# Antibody variants against the BEN domain of nucleus accumbens-associated protein 1

The antibody Fv covered a largely helical surface on the BEN domain of human nucleus accumbens-associated protein 1, where aromatic and aliphatic side chains lay between polar groups and an N-terminal loop. All structures and outcomes described here were predicted computationally and have not been verified by experiment.

Target sequence: GTNVYITRAQLMNCHVSAGTRHKVLLRRLLASFFDRNTLANSCGTGIRSSTNDPRRKPLDSRVLHAVKYYCQNFAPNFKESEMNAIAADMCTNARRVV

Starting design: VH: QVQLQESGPGLVKPSETLSLTCTVSGFSGRGSLVHWVRQAPGKGLEWLGVILIYFYSAYNTPFTSRLTISVDTSKNQFSLKLSSVTAADTAVYYCARRDGDDSLHWGQGTLVTVSS VL: EIVLTQSPDFQSVTPKEKVTITCRASQSVSKYLHWYQQKPDQSPKLLIKHVNTLQSGIPSRFSGSGSGTDFTLTINSLEAEDAATYYCQQLDFLWWTFGQGTKLEIK

Modelled complex:
Amino acid sequence: GTNVYITRAQLMNCHVSAGTRHKVLLRRLLASFFDRNTLANSCGTGIRSSTNDPRRKPLDSRVLHAVKYYCQNFAPNFKESEMNAIAADMCTNARRVV
Amino acid sequence: QVQLQESGPGLVKPSETLSLTCTVSGFSGRGSLVHWVRQAPGKGLEWLGVILIYFYSAYNTPFTSRLTISVDTSKNQFSLKLSSVTAADTAVYYCARRDGDDSLHWGQGTLVTVSS
Amino acid sequence: EIVLTQSPDFQSVTPKEKVTITCRASQSVSKYLHWYQQKPDQSPKLLIKHVNTLQSGIPSRFSGSGSGTDFTLTINSLEAEDAATYYCQQLDFLWWTFGQGTKLEIK
Repeated sequence: GTNVYITRAQLMNCHVSAGTRHKVLLRRLLASFFDRNTLANSCGTGIRSSTNDPRRKPLDSRVLHAVKYYCQNFAPNFKESEMNAIAADMCTNARRVV
Repeated sequence: QVQLQESGPGLVKPSETLSLTCTVSGFSGRGSLVHWVRQAPGKGLEWLGVILIYFYSAYNTPFTSRLTISVDTSKNQFSLKLSSVTAADTAVYYCARRDGDDSLHWGQGTLVTVSS
Repeated sequence: EIVLTQSPDFQSVTPKEKVTITCRASQSVSKYLHWYQQKPDQSPKLLIKHVNTLQSGIPSRFSGSGSGTDFTLTINSLEAEDAATYYCQQLDFLWWTFGQGTKLEIK
């Protein structure tokens, strides 16, 4: 499961870890809301995987939308398509066993 | 284009709970984010807290025990509740929103008087 | 928590003079510092966004500068309608802090 809200301390830690690197910030924030098991069983921001695996569900769109909104406020040039690709990549990477 | 409107009772009795609503219109539904600010008569601006639904909420330190900020996403309505009020809580209360380009949208404010 | 301290608290000034108001932060604040003007019985009005970006409709006699912990609002050639209270604000990480205000009166 995913916490509905992160704390100020958690948000500050994500920023310290990322510095000015907005893509790193997004990854840290998504990792704060979605653990590895959740990511591994998800297909990112959209429709289920093309492999038709019923175990793969989209990440909670409400949380994802809020995180993307925050990151776009932080880095106005950060395109939503790029953010969606990062979320999908995190799901793919979480499934790597080796 | 974005409009914010505060509403609620203008008079609240001491020890009771102050309740205000902020309705946000002209908004596309992306990210529900509202800050609350107040200003006591003749005093400075005081930040109360923020909510970004499904992501983050925070309350200014002096208010953590008395303040609740919440949202009804179906109505785009944000609520502020401040418990155990005293005359020191008499103020104009504002809701405000920060856009992605750091433009700020303020409501017109609503005066709440705490008096018996 | 970041504290913003403005100086002076109050200043009485003559029209057409240059006025400087300072805002000092207890910790380094990046570019997310704004300046507001508030006249009696009115909502605060944003003058300057991100330290030095003058907002549409604000006269060019207003300017902002600074970095780190020290920031300045300057009014060149003060006008009578500039009598107001001025606030600095920081906006880092969805946390807002306001300075205590500087009240500016015209002699």

Binder residues are marked HC (heavy chain) or LC (light chain), and unmarked residues belong to the target. Numbering is sequential along each chain.

At the start, HC Phe55 lay among Ile6, Leu11, Leu29, Phe33, Val67 and Tyr70. The third HC loop hydrogen-bonded to Tyr69 and Asn73, while the third LC loop covered Arg8, Leu11, Met12, His15 and Tyr70. Each variant was made from and compared with the current lead, initially this design.

## 1. HC positions 54, 55 and 100

Mutating HC tyrosine 54 to tryptophan, HC phenylalanine 55 to tyrosine and HC glycine 100 to serine was predicted to be severely damaging. The original residues had supplied packing on Arg62 and Val63, the central hydrophobic contact and a backbone hydrogen bond to Asn73, respectively. No reliable complex emerged, and no single mutation could be blamed.

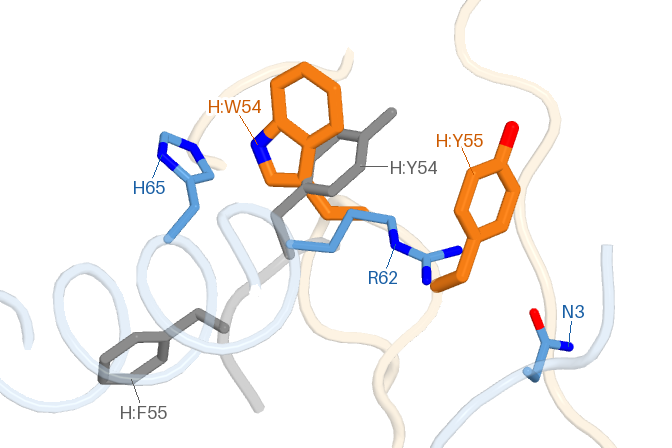
HC phenylalanine 55 to tyrosine and HC tyrosine 54 to tryptophan, overlaid on the new pose, with old side chains gray, new ones orange and target Asn3, Arg62 and His65 blue. Only one of the repeated predictions is pictured each time, with dashes for its possible hydrogen bonds; a bond that most other predictions lack is treated as absent in the text.

## 2. HC positions 33, 54 and 55

HC leucine 33 to alanine, HC tyrosine 54 to aspartate and HC phenylalanine 55 to valine were together predicted to be highly damaging. The binder could not be placed with confidence. All three mutations removed nonpolar bulk, probably leaving too little against Tyr69, Val63 and the patch around Phe33.

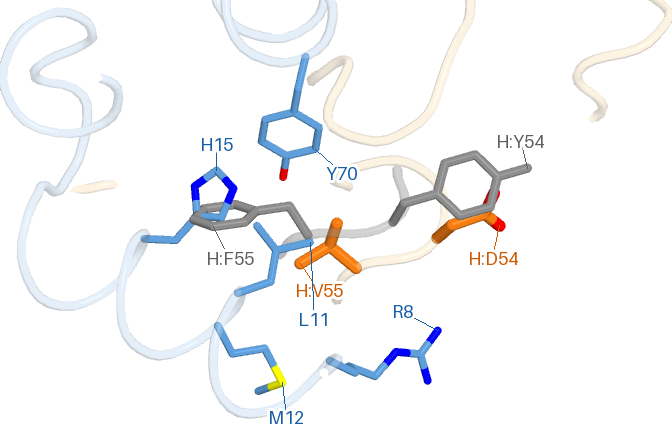
HC phenylalanine 55 to valine and HC tyrosine 54 to aspartate, overlaid on the new pose with Arg8, Leu11, Met12 and Tyr70.

## 3. HC positions 99 and 101, LC position 94

A variant combining HC aspartate 99 to isoleucine, HC aspartate 101 to tyrosine and LC leucine 94 to isoleucine was predicted to be advantageous and became the current lead. HC Asp101 had lacked a stable partner, whereas the tyrosine packed against Thr20 and Phe74 and hydrogen-bonded to the Gly19 backbone. Both isoleucines made only light contact, although LC Leu94 had rested on Tyr70.

The binder also shifted. HC Leu33 moved from Tyr69 to Asn73 and Phe74, HC Ile53 replaced HC Leu52 against Tyr69, and HC Arg30 left His65. The new aromatic contact was a plausible source of the gain, but it was not isolated.

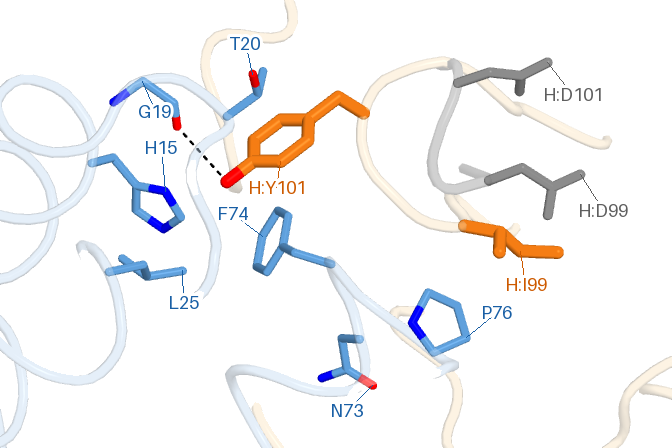
HC aspartate 101 to tyrosine and HC aspartate 99 to isoleucine, overlaid on the new pose with Gly19, Thr20, Asn73 and Phe74.

## 4. HC position 55

On its own, HC phenylalanine 55 to tyrosine was predicted to be severely damaging. In the current lead, the ring sat among Val4, Phe33, Ala66, Val67 and Tyr70, with its backbone bonded to Asn3. Adding a hydroxyl left no dependable pose, suggesting that this nonpolar pocket lacked the room or a hydrogen-bonding partner for it.

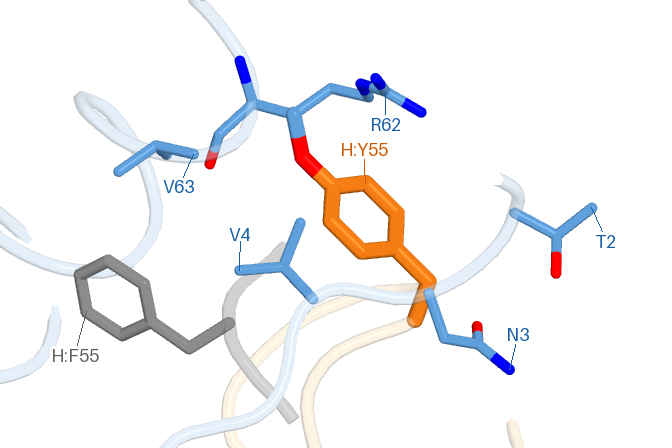
HC phenylalanine 55 to tyrosine, overlaid on the new pose with Asn3, Val4, Arg62 and Val63.

## 5. HC position 30

HC arginine 30 to asparagine was predicted to be tolerated, leaving the current lead in place. The arginine had only grazed Pro76, while the asparagine met Tyr69 and hydrogen-bonded to Gln72. Nearby backbone bonds also formed, but losses elsewhere, including the backbone pairing of HC Tyr54 with Val4, may have offset them.

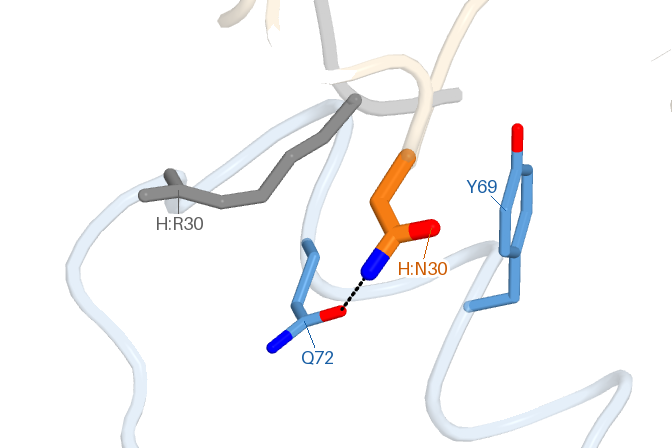
HC arginine 30 to asparagine, overlaid on the new pose with Tyr69 and Gln72.

## 6. HC positions 30 and 52

Pairing HC arginine 30 to asparagine with HC leucine 52 to methionine was predicted to be neutral, and the pair was not kept. Both positions had made only faint contact. HC Asn30 now lay against Pro76 with a backbone bond to Tyr69, and HC Met52 settled on Tyr70, but packing on Phe74 and Ile6 was lost elsewhere.

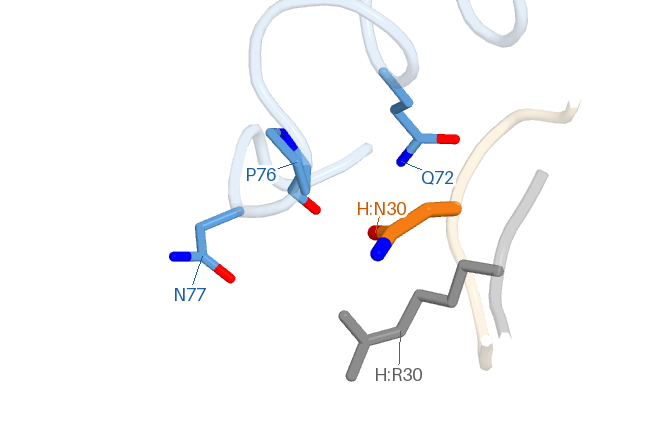
HC arginine 30 to asparagine, with Gln72, Pro76 and Asn77.

## 7. HC positions 31 and 100, LC position 95

Together, HC glycine 31 to proline, HC glycine 100 to glutamate and LC tryptophan 95 to proline were predicted to be very damaging. HC Gly100 had paired with the Asn73 backbone, and LC Trp95 had covered Arg8, Leu11 and Met12. No credible complex remained, possibly because replacing glycines and adding prolines restricted the loop conformations.

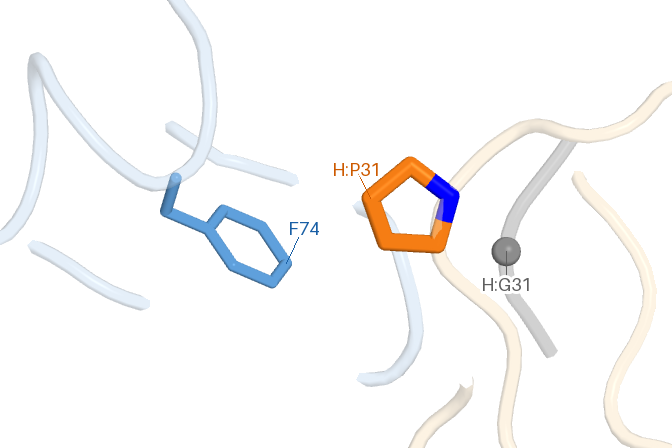
HC glycine 31 to proline, overlaid on the new pose with Phe74.

## 8. HC position 55

Changing HC phenylalanine 55 to isoleucine was predicted to be tolerated, though it was not carried forward. Isoleucine kept the backbone bond to Asn3 and the packing on Tyr70 but gave up the ring's other contacts. Set beside variant 4, this suggested that nonpolar character mattered more than filling the pocket completely.

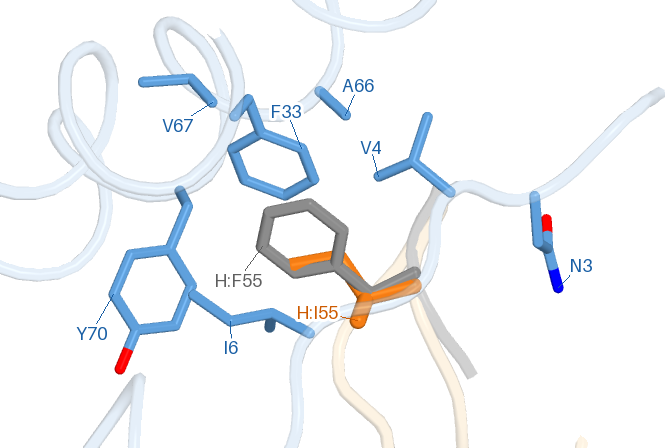
HC phenylalanine 55 to isoleucine, with Asn3, Val4, Phe33, Val67 and Tyr70.

## 9. HC positions 30 and 32

HC arginine 30 to asparagine with HC serine 32 to arginine was predicted to be advantageous, and both entered the current lead. In place of glancing contacts, HC Asn30 packed against and hydrogen-bonded to Gln72, and HC Arg32 made a backbone bond to Asn73. Since the asparagine alone had been neutral, the gain appeared to require HC Arg32, alone or in combination. The contacts did not reveal what its side chain contributed.

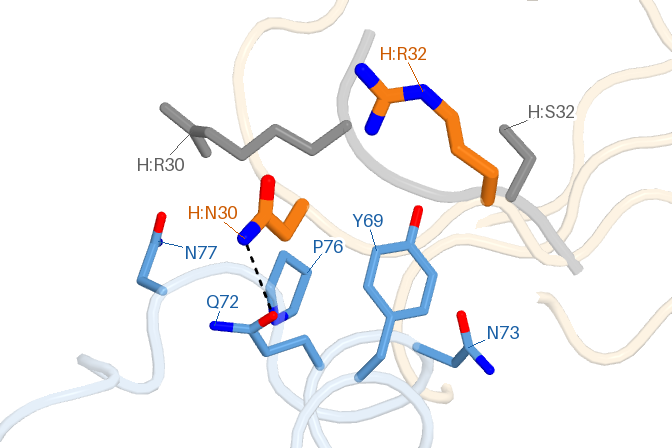
HC arginine 30 to asparagine and HC serine 32 to arginine, with Tyr69, Gln72 and Asn73.

## 10. HC positions 99 and 100, LC position 95

The combination of HC isoleucine 99 to phenylalanine, HC glycine 100 to phenylalanine and LC tryptophan 95 to lysine was predicted to be tolerated but was not retained. HC position 99 stayed peripheral, HC Phe100 traded the Asn73 backbone bond for packing on Pro76, and LC Lys95 lost the tryptophan's contacts. New contacts from the second HC loop to Arg8, Leu11 and His65 may have compensated.

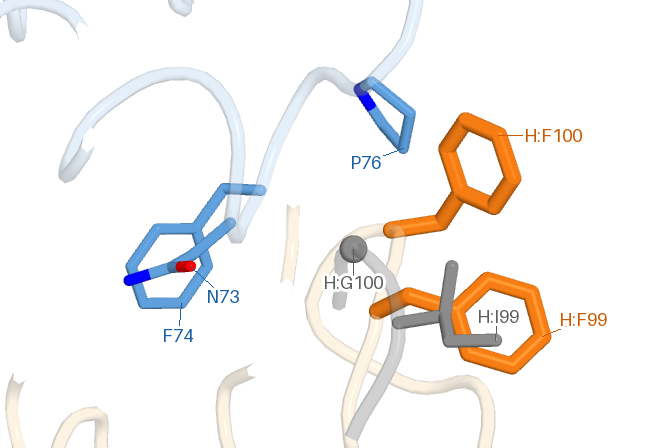
HC glycine 100 to phenylalanine and HC isoleucine 99 to phenylalanine, with Asn73, Phe74 and Pro76.

## 11. HC positions 30 and 31

Mutating HC asparagine 30 to isoleucine and HC glycine 31 to isoleucine was predicted to be strongly damaging. HC Ile30 lay on Tyr69 instead of bonding to Gln72, and HC Ile31 found no lasting partner. HC Arg32 reached Gln72 but lost its backbone bond to Asn73. Adjacent branched side chains may have distorted the loop.

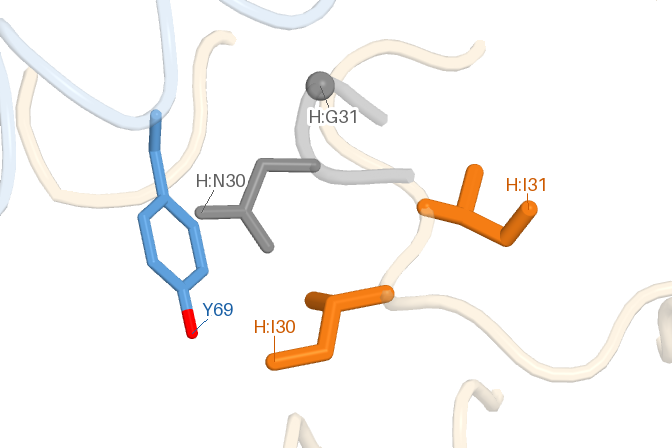
HC asparagine 30 to isoleucine and HC glycine 31 to isoleucine, overlaid on the new pose with Tyr69.

## 12. HC position 32, LC position 93

HC arginine 32 to tryptophan plus LC phenylalanine 93 to threonine was predicted to be severely damaging. The former position had bonded to Asn73 through its backbone, and the latter had covered Met12, His15 and Phe74. The resulting pose was too uncertain to explain the loss.

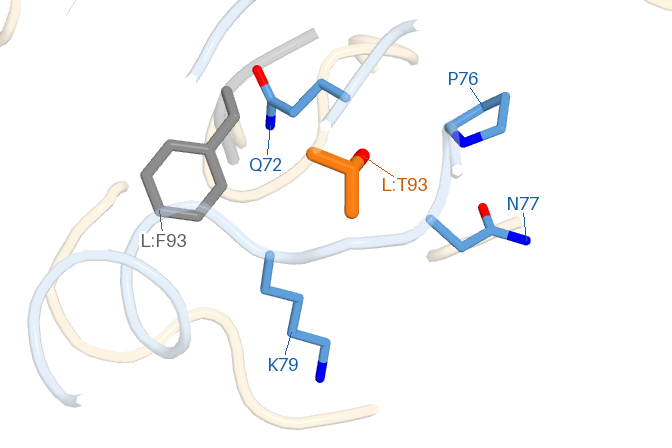
LC phenylalanine 93 to threonine, overlaid on the new pose with Gln72, Pro76, Asn77 and Lys79.

## 13. HC position 101, LC position 93

A variant carrying HC tyrosine 101 to aspartate and LC phenylalanine 93 to leucine was predicted to be highly damaging. The aspartate lost Gly19 and Thr20 and merely brushed Phe74, while the leucine only skimmed Met12 and His15. Both rings had rested on Phe74, which a short, charged side chain and a smaller aliphatic one probably covered poorly.

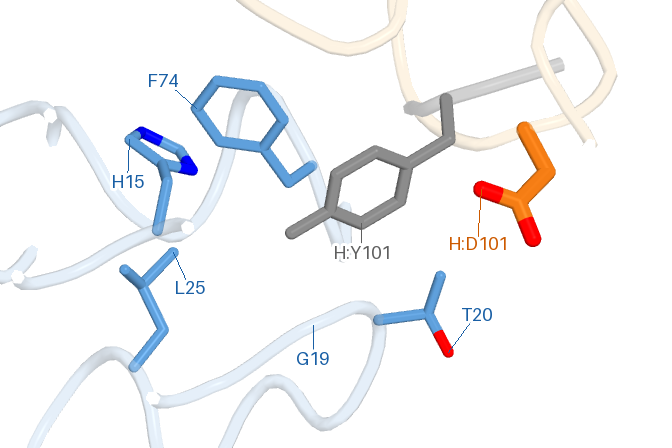
HC tyrosine 101 to aspartate, with His15, Gly19, Thr20, Leu25 and Phe74.

## 14. HC position 30, LC position 93

HC asparagine 30 to arginine and LC phenylalanine 93 to glycine were jointly predicted to be tolerated, without displacing the current lead. The arginine lay along Tyr69 and Gln72 without the earlier hydrogen bond, and the glycine made little contact. The LC ring thus seemed dispensable here, pointing toward the HC mutations in variants 12 and 13. HC Tyr101 also lost its bond to Gly19, suggesting that its packing mattered more.

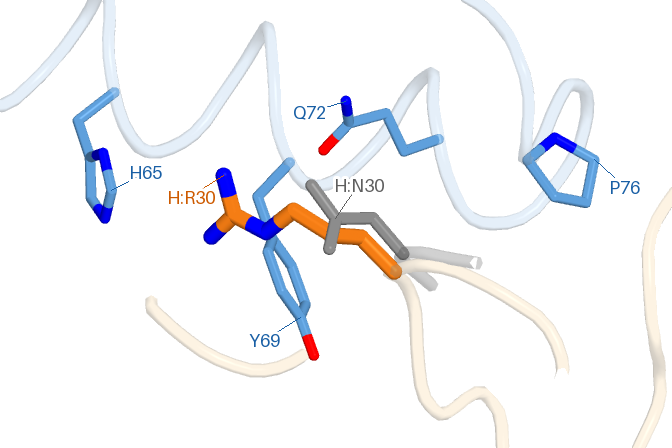
HC asparagine 30 to arginine, with His65, Tyr69, Gln72 and Pro76.

## 15. HC positions 30 and 101, LC position 93

Combining HC asparagine 30 to leucine, HC tyrosine 101 to valine and LC phenylalanine 93 to serine was predicted to be very damaging. The leucine met Gln72 and Pro76 without a hydrogen bond, the valine scarcely reached Phe74, and the serine just grazed Met12. Given variant 14, losing HC Tyr101 was the likeliest cause, although that loss was not tested alone.

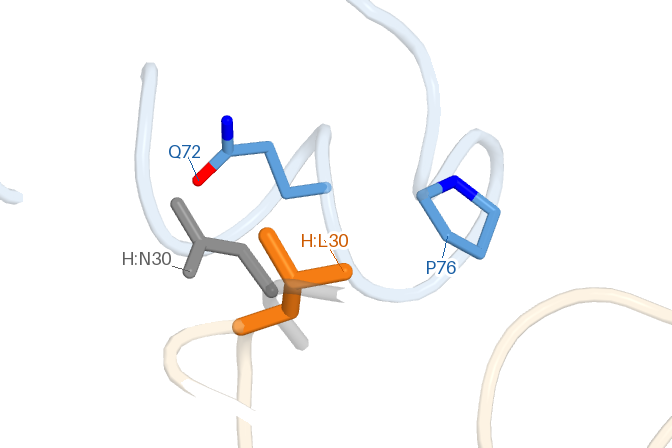
HC asparagine 30 to leucine, with Gln72 and Pro76.

## 16. HC positions 30 and 56

HC asparagine 30 to arginine with HC tyrosine 56 to phenylalanine was predicted to be neutral, and neither was kept. The arginine exchanged the Gln72 hydrogen bond for a salt bridge to Glu80. The phenylalanine lost the bond to the Ile6 backbone but packed against Tyr5 and Ile6.

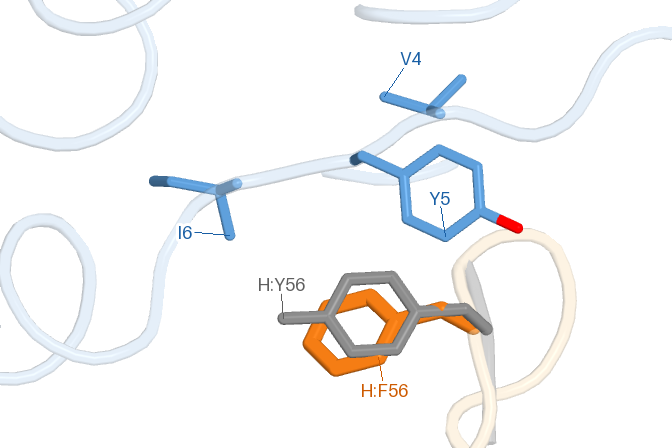
HC tyrosine 56 to phenylalanine, with Val4, Tyr5 and Ile6.

## 17. HC position 56

Alone, HC tyrosine 56 to phenylalanine was predicted to be tolerated, and the current lead stood. The ring again lay on Tyr5 and Ile6 without the hydrogen bond, implying that aromatic packing was sufficient along this loop.

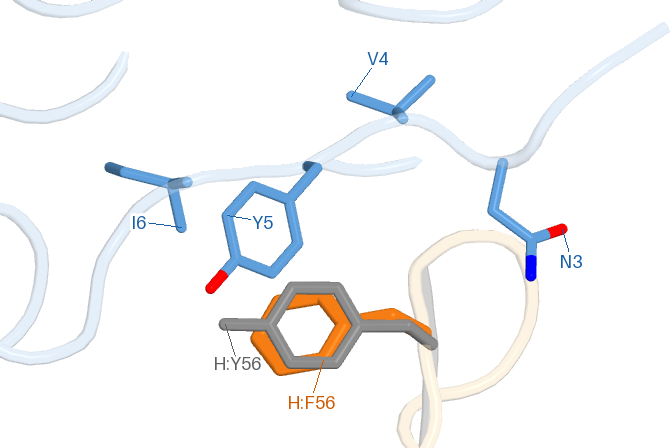
HC tyrosine 56 to phenylalanine, with Asn3, Val4, Tyr5 and Ile6.

## 18. LC position 32

LC tyrosine 32 to methionine was predicted to be advantageous and joined the current lead. Both side chains only brushed Thr20, so local contacts did not explain the gain. Elsewhere, HC Tyr54 gained a hydrogen bond to His65 and HC Phe55 a backbone bond to Asn3, while LC Phe93 left Met12. The flexible methionine may have let the binder settle differently.

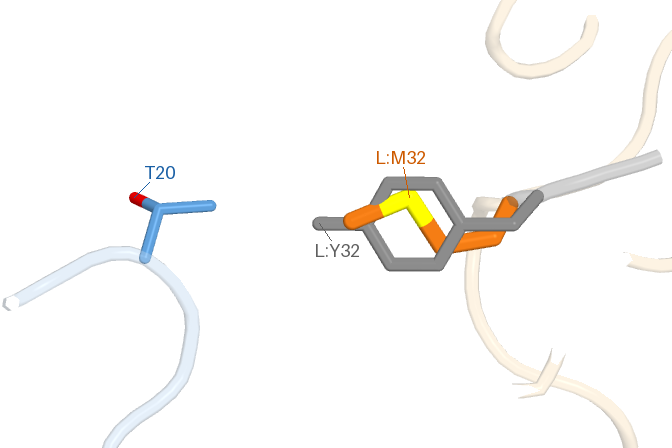
LC tyrosine 32 to methionine, with Thr20.

## The resulting design and its interface

Variant 18 was the best overall and was predicted to be far better than the start. It carried HC Asn30, HC Arg32, HC Ile99, HC Tyr101, LC Met32 and LC Ile94.

Final design: VH: QVQLQESGPGLVKPSETLSLTCTVSGFSGNGRLVHWVRQAPGKGLEWLGVILIYFYSAYNTPFTSRLTISVDTSKNQFSLKLSSVTAADTAVYYCARRIGYDSLHWGQGTLVTVSS VL: EIVLTQSPDFQSVTPKEKVTITCRASQSVSKMLHWYQQKPDQSPKLLIKHVNTLQSGIPSRFSGSGSGTDFTLTINSLEAEDAATYYCQQLDFIWWTFGQGTKLEIK

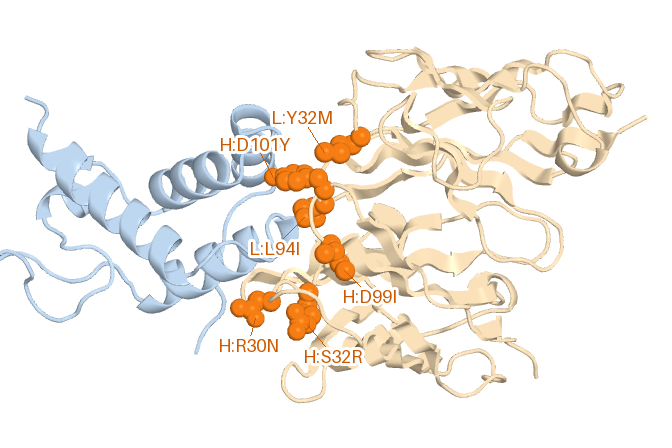
The whole final complex, with the target pale blue, the binder pale orange and side chains that differ from the start as orange spheres.

The predictions favored two main anchors. One was a nonpolar side chain at HC position 55, phenylalanine or isoleucine, facing the pocket around Phe33, Val67 and Tyr70. It was flanked by HC Tyr54 against His65 and an aromatic ring at HC position 56 along Tyr5 and Ile6. The other, inferred from combined mutations, was HC Tyr101 against Thr20 and Phe74.

Around these anchors, the predictions favored asparagine or arginine at HC position 30 beside Gln72, arginine at HC position 32 beside Asn73, and methionine at LC position 32. LC Phe93 and LC Trp95 covered the helix from Arg8 to His15, but each was replaceable in one combination. The clearest change to avoid was adding a hydroxyl to the ring at HC position 55. Combinations that removed HC Tyr101, replaced HC Gly31 with proline or isoleucine, or put tryptophan at HC position 32 were also strongly disfavored.